Interviewer: A loop tryptophan lies among the helices of this site, on an MqsR family toxin from Enterococcus. What can a nanobody do with that surface?

Target: MVNAKPIDKKKIVKTFLVQLKTEVRAGNFRVIKRKSESRDYLREFGWTPSNFFDFLCENLTYEDWLNGPVNDLNGTPGNIWEFGKHINGIEFYIKIKEYSGVKCLSFHEARKPCVYHLKGK

Starting nanobody: QVQLVQSGGGLVQAGGSLRLSCAASVRVFFLESVGWYRQAPGKQRELVADIKLFGKINYADSGKGRFTISRDNAKNTVYLQMNRLKPEDTAVYYCHALRGFRGTTEAWGQGTQVTVSS

A model of the two together, with the target as the first chain:
């Protein structure tokens, strides 16, 4: 059961980041391409989906957390996690679905400034 | 495939300054590494400076304190500002880039001669 208490959020995010590494090492990942995205940032970086998830495992910390876990709005099982990350001066928005592995649902330049609720904590 | 087109360089008196430019065919902030190497006659090509992912900058000791690397994301250009030039800075300078995760793709610029007269 996910604990939503404010004081436990850091531990909840850290636990997810450990699970992310576990799923990636097991090969349980994919990137979902959406027609609404005009730019393919994995292509721009020259990254495969595996490279992207390796990048996340190596570089995401709990301070990058924006939101989650929350239910998928489409009603399907699993948890949605949102992160932000500055890469070479560009702020990126990252949406991951956790359900029997990990799926990247979004990776693009943030459309509005991200709010990092755990930064400095 | 990354293409790198260099400009700048030339002849300058000792103590002078030059600015080298390198325009990339992709946005420079998508590069794993971008920077400058140089090769003097009879010597091995050596790093001068580079910028890694997340903006970490490395300078070779020979130019530290005199050379400044920077990038302009809007112009897709990397610069090497070289101040207080010495005759031993004479070399062909090459722009260099790595793309792809952990630098799987490598590109070099065409080279530009820098000559520092005493």
């Amino acid at each position: 059961m996910v604990n939503a208490k404010p004081i436990d959020k850091k531990k909840i995010v850290k636990t997810f980041l450990v699970q992310l590494k576990t799923e990636v090492r097991a090969g349980n990942f994919r990137v979902i391409k959406r027609k609404s995205e005009s730019r393919d940032y994995l292509r721009e970086f020259g990254w495969t989906p595996s490279n992207f998830f390796d990048f996340l495992c190596e570089n995401l910390t709990y301070e990058d957390w924006l939101n989650g876990p929350v239910n998928d709005l489409n009603g399907t099982p699993g948890n949605i996690w949102e992160f932000g990350k500055h890469i070479n001066g560009i702020e990126f928005y990252i949406k991951i679905k956790e359900y029997s592995g990990v799926k990247c649902l979004s990776f693009h330049e943030a459309r509005k400034p991200c709010v990092y609720h755990l930064k400095g904590k | 495939q990354v293409q790198l087109v260099q400009s700048g360089g030339g002849l300058v008196q000792a103590g002078g300054s030059l600015r080298l430019s390198c325009a990339a065919s992709v946005r420079v902030f998508f590069l794993e590494s971008v920077g400058w190497y140089r090769q003097a006659p009879g010597k091995q090509r050596e790093l001068v400076a580079d910028i890694k992912l997340f903006g970490k900058i490395n300078y070779a000791d020979s130019g530290k304190g005199r050379f400044t690397i920077s990038r302009d994301n809007a112009k897709n250009t990397v610069y090497l500002q070289m101040n207080r030039l010495k005759p031993e800075d004479t070399a062909v300078y090459y722009c260099h880039a790595l793309r792809g995760f952990r630098g799987t793709t490598e590109a070099w610029g065409q080279g530009t001669q820098v000559t520092v007269s005493s």

Designer: It reaches the site with all three CDRs and some framework. Structures and outcomes here are all predictions, with no binding measurements behind them. Numbering is sequential along each chain, not by antibody convention.

Interviewer: What does Phe30→Val do in CDR1?

Designer: The modelled interface improves. Valine gives up the target's Tyr41 but keeps Glu44 and Phe45, while the binder's Phe29 picks up Tyr41. A smaller side chain may let the loop settle against this helix. Val30 joins the running best.

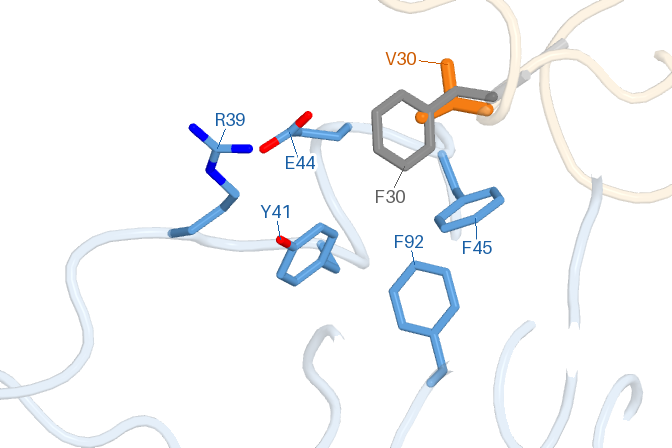
Phe30→Val near target Tyr41, Glu44 and Phe45, with the old side chain gray, the new one orange and target residues blue. Throughout, dashed lines are the polar contacts of just the one model drawn; some don't hold up in repeat predictions, and the text doesn't count them.

Interviewer: And Arg99→Asn in CDR3?

Designer: That design ranks far worse, with no reliable pose. Arginine hydrogen-bonds to the backbone of target Arg43 and Glu44, and asparagine is probably too short to replace it.

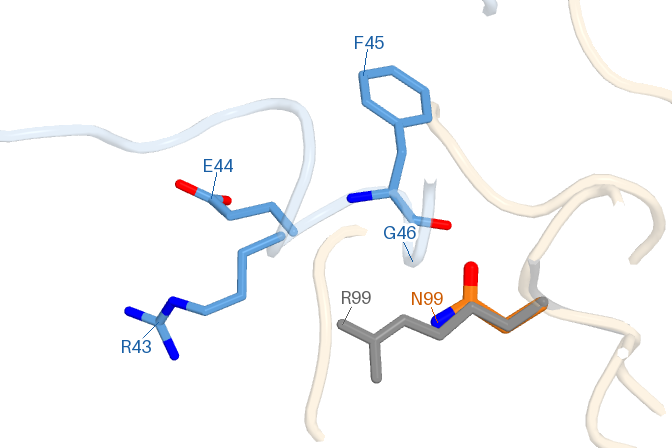
Arg99→Asn laid onto the earlier pose, near target Arg43 and Glu44.

Interviewer: How does Phe101→Leu fare, in the same loop?

Designer: It is predicted to be deleterious. The ring lies against the target's Trp47, Asn51, Asp54 and Phe55, whereas leucine touches only Asn51. This patch seems to need a broad aromatic face.

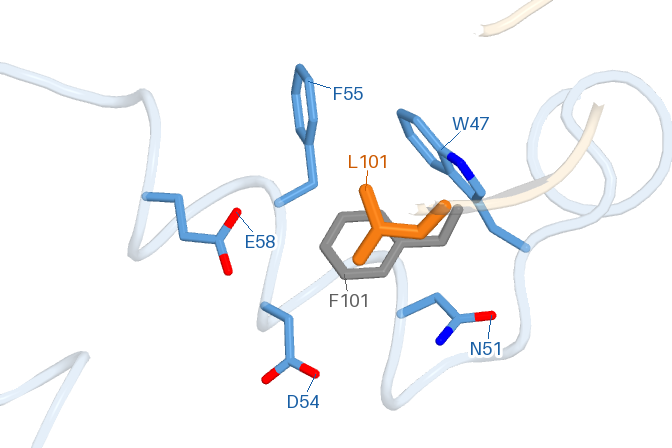
Phe101→Leu near target Trp47, Asn51, Asp54 and Phe55.

Interviewer: What about Arg99→Trp?

Designer: The modelled interaction gets stronger. Tryptophan keeps a hydrogen bond to the target's Glu44 backbone, loses the one to Arg43, and rests against Glu44, Phe45 and Gly46. It plausibly gains by combining a long-reaching donor with a flat packing surface. Trp99 is carried forward with Val30.

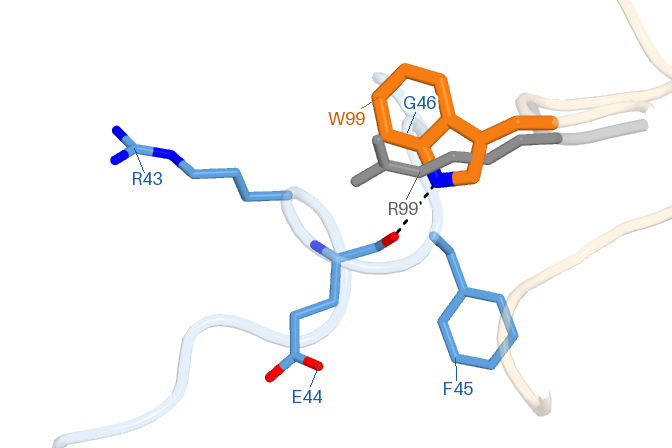
Arg99→Trp near target Glu44, Phe45 and Gly46.

Interviewer: What happens with Arg102→Glu in CDR3?

Designer: The modelled interface deteriorates. A salt bridge to target Glu58 becomes a meeting of two negative charges, which presumably outweighs new contacts elsewhere with the target's Asn88 and Ile90.

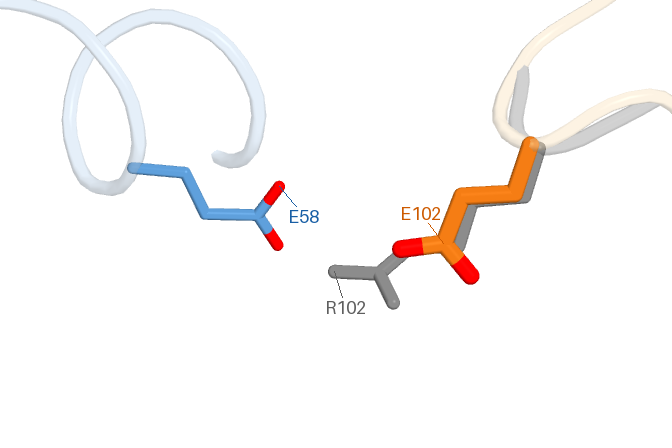
Arg102→Glu beside target Glu58.

Interviewer: Moving to CDR2, Leu53→Trp?

Designer: It is expected to hurt. Leucine now touches target Phe55, whereas tryptophan reaches Phe45, Trp47, Ile87 and Asn88. However, the binder's Phe54 loses Ile87, and its framework Arg71 loses a hydrogen bond to Asn88, so the bulk may displace its neighbours.

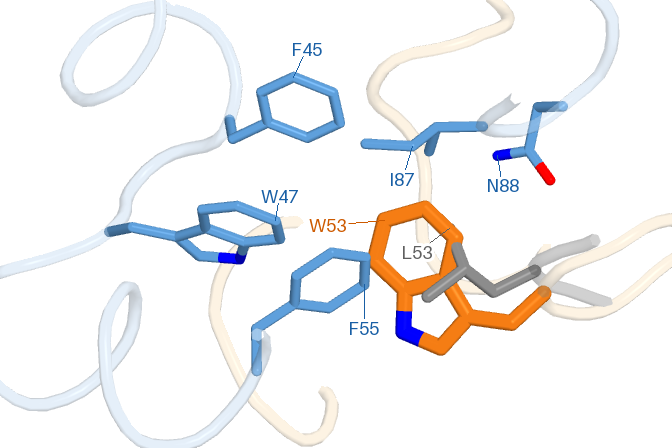
Leu53→Trp among target Phe45, Trp47, Phe55, Ile87 and Asn88.

Interviewer: And Phe101→Leu, now with Trp99 present?

Designer: This design ranks far worse, and its placement becomes uncertain. Trp99 apparently cannot compensate for losing the ring against the target's Trp47 and Phe55.

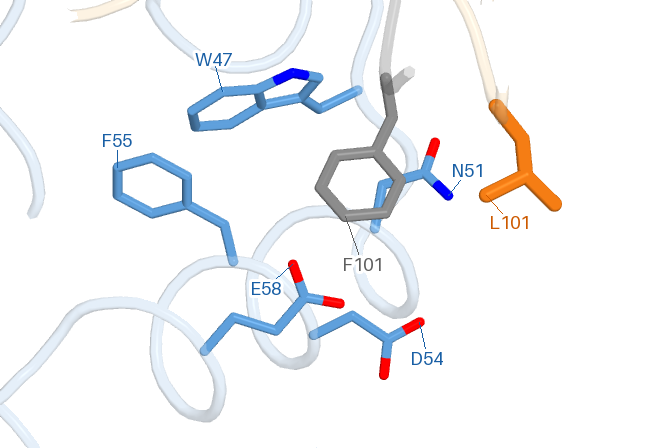
Phe101→Leu laid onto the earlier pose, near target Trp47 and Phe55.

Interviewer: What comes of Leu53→Phe?

Designer: The modelled interaction gets weaker. The ring keeps target Phe55 and adds Phe45, Trp47 and Ile87, but the binder's Gly100 loses its backbone hydrogen bond to Phe45. As with tryptophan, extra packing seems to cost contacts nearby.

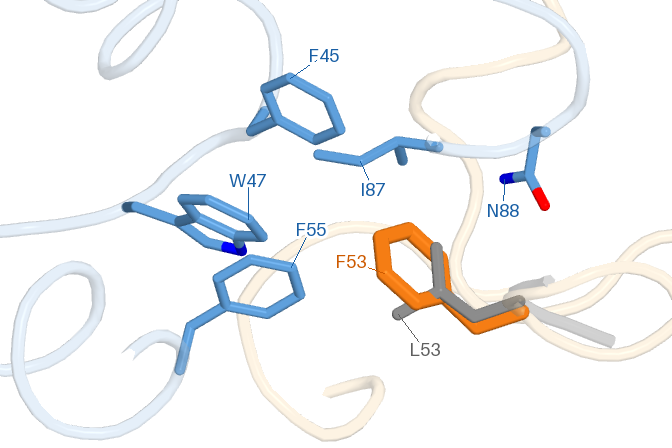
Leu53→Phe among target Phe45, Trp47, Phe55 and Ile87.

Interviewer: Next door, Phe54→His?

Designer: It ranks worse. Phenylalanine spans the target's Phe55, Asn59, Lys85 and Ile87, with a backbone hydrogen bond to Asn88. Histidine keeps Phe55 and Asn59, even hydrogen-bonding to the latter, but loses the rest. A smaller, polar ring appears less able to bridge helix and strand.

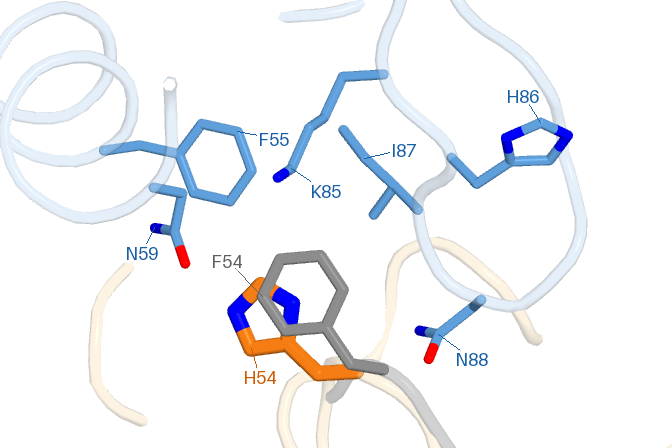
Phe54→His near target Phe55, Asn59, Lys85 and Ile87.

Interviewer: How about Leu53→Asp?

Designer: The modelled interface deteriorates sharply, leaving no dependable pose. Replacing leucine's contact with target Phe55 by a charge in hydrophobic surroundings is probably costly. Of the residues tried here, the medium-sized, nonpolar leucine fares best.

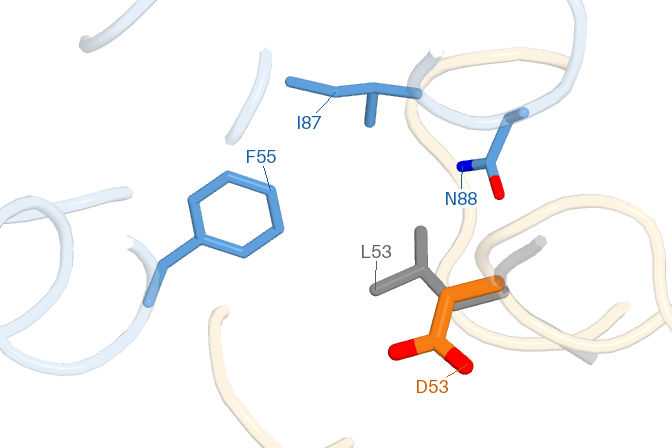
Leu53→Asp near target Phe55 and Ile87.

Interviewer: Back in CDR1, Arg27→Val?

Designer: That is predicted to be strongly deleterious. Although arginine lies against the like-charged target Arg39, here it also hydrogen-bonds to Tyr41 and forms a salt bridge with Glu44. Valine only grazes Glu44, and the binder's Phe29 loses Phe45. The long polar side chain seems worth the repulsion.

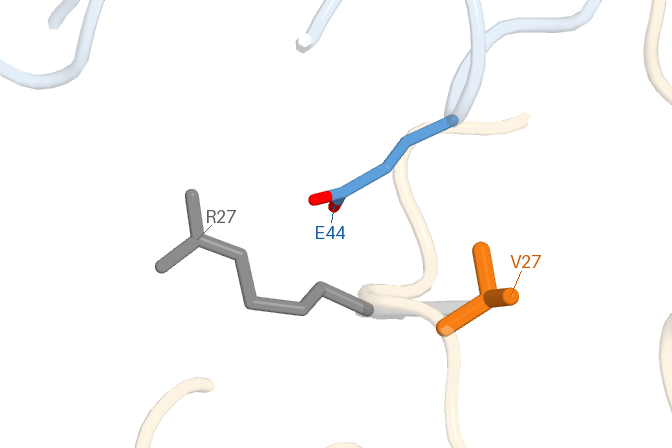
Arg27→Val near target Glu44, with the old binder laid onto the new pose.

Interviewer: What does Gly100→Trp do in CDR3?

Designer: It is expected to hurt badly, and no convincing pose emerges. Glycine's backbone hydrogen-bonds to that of target Phe45, a close approach that probably leaves no room for a large side chain.

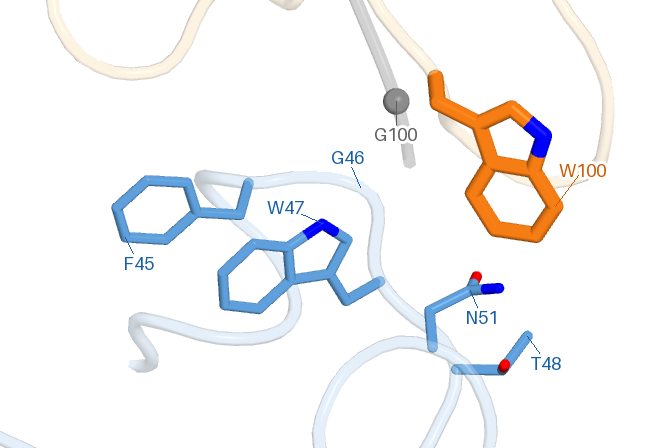
Gly100→Trp near target Phe45, Gly46 and Trp47.

Interviewer: And Gly55→Asp in CDR2?

Designer: It is predicted to be beneficial. Aspartate only brushes the target's Asn88 and Gly89, and glycine's backbone hydrogen bond to Asn88 disappears. Meanwhile the binder's Leu31 gains a backbone hydrogen bond to Asn88, and Arg71 switches to that residue's backbone. The benefit may be indirect, though these contacts don't settle it. Asp55 enters the running best.

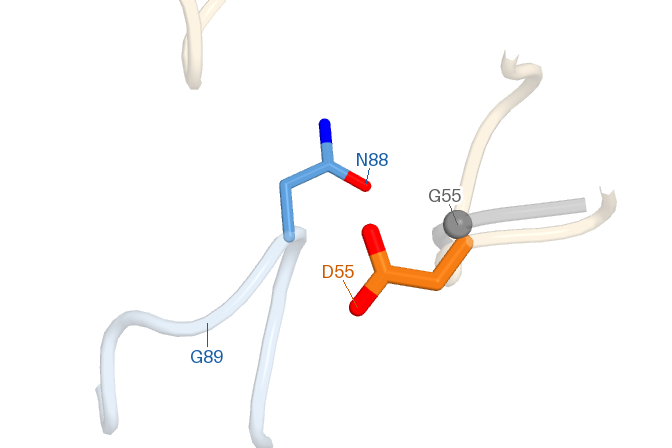
Gly55→Asp beside target Asn88 and Gly89.

Interviewer: What about the adjacent Lys56→Arg?

Designer: The substitution is predicted to be neutral. Neither side chain makes lasting contact with the target, and the charge is unchanged. Lys56 stays.

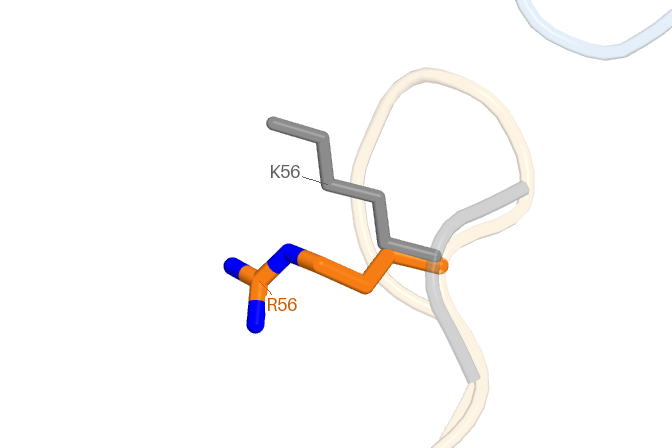
Lys56→Arg, with no target residue close enough to draw.

Interviewer: How does Val30→Tyr turn out?

Designer: The modelled interaction gets much weaker. Tyrosine adds a hydrogen bond to target Arg39 and contact with Tyr41. But the binder's Phe29 loses Tyr41, Trp99 stops packing against Glu44, and framework Asn73 loses its hydrogen bond to Asn88. Like the original phenylalanine, this ring may crowd its neighbours.

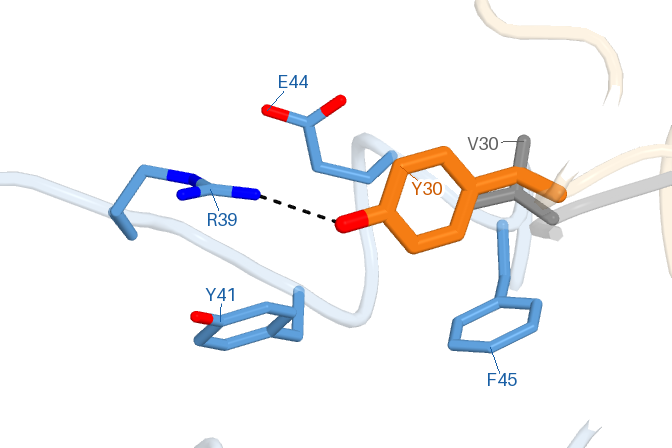
Val30→Tyr near target Arg39, Tyr41, Glu44 and Phe45.

Interviewer: And Asp55→Met?

Designer: It ranks far worse. Methionine rests on target Asn88, and the binder's Phe29 gains Phe92, so the contacts don't explain the drop. A short polar side chain may simply suit this edge better.

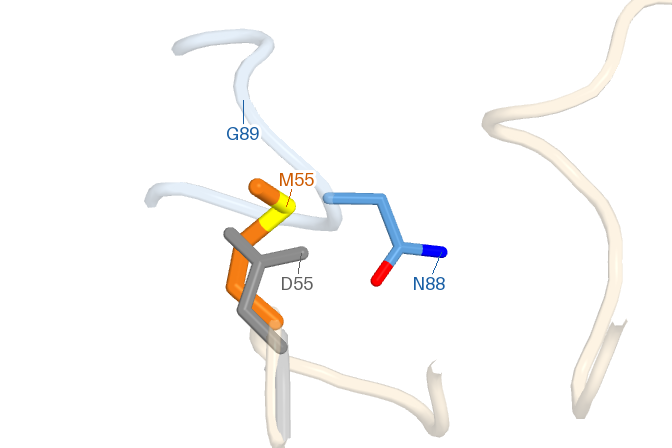
Asp55→Met beside target Asn88 and Gly89.

Interviewer: Which design comes out best overall?

Designer: Phe30→Val + Gly55→Asp + Arg99→Trp, which ranks far better than the start and has a confidently predicted interface.

Its sequence: QVQLVQSGGGLVQAGGSLRLSCAASVRVFVLESVGWYRQAPGKQRELVADIKLFDKINYADSGKGRFTISRDNAKNTVYLQMNRLKPEDTAVYYCHALWGFRGTTEAWGQGTQVTVSS

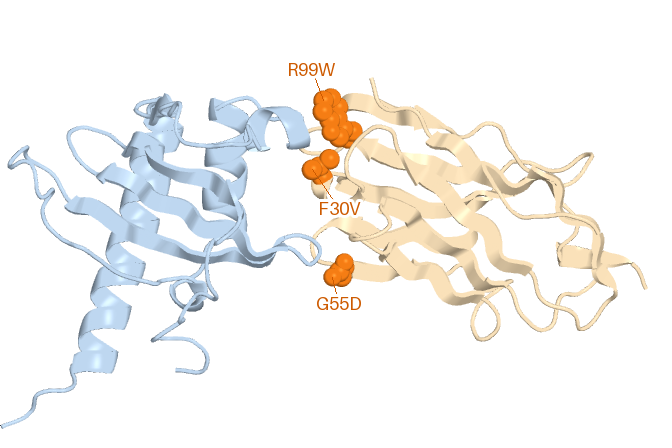
The final complex, with the target pale blue, the binder pale orange and the side chains that differ from the start as orange spheres.

Interviewer: So what does this target want from a binder?

Designer: The predictions favor aromatic side chains at three binder positions: Trp99 against target Glu44 to Gly46, Phe101 against Trp47 and Phe55, and Phe54 between Phe55 and Ile87. Beside them, they favor less bulk: Val30, Leu53, and Gly100 for its close backbone approach.

They also favor Arg102 opposite target Glu58, a short acidic residue at binder position 55, and keeping Arg27, although its contacts vary between models. The target's Asn88 draws hydrogen bonds from the binder's Phe29, Leu31, Phe54, Arg71 and Asn73.

On the binder, the predictions argue against rings at 30, 53 or 100, acids at 53 or 102, methionine at 55, and smaller side chains at 27, 54, 99 or 101. A residue that touches more of the target often ranks worse when its neighbours lose their hold.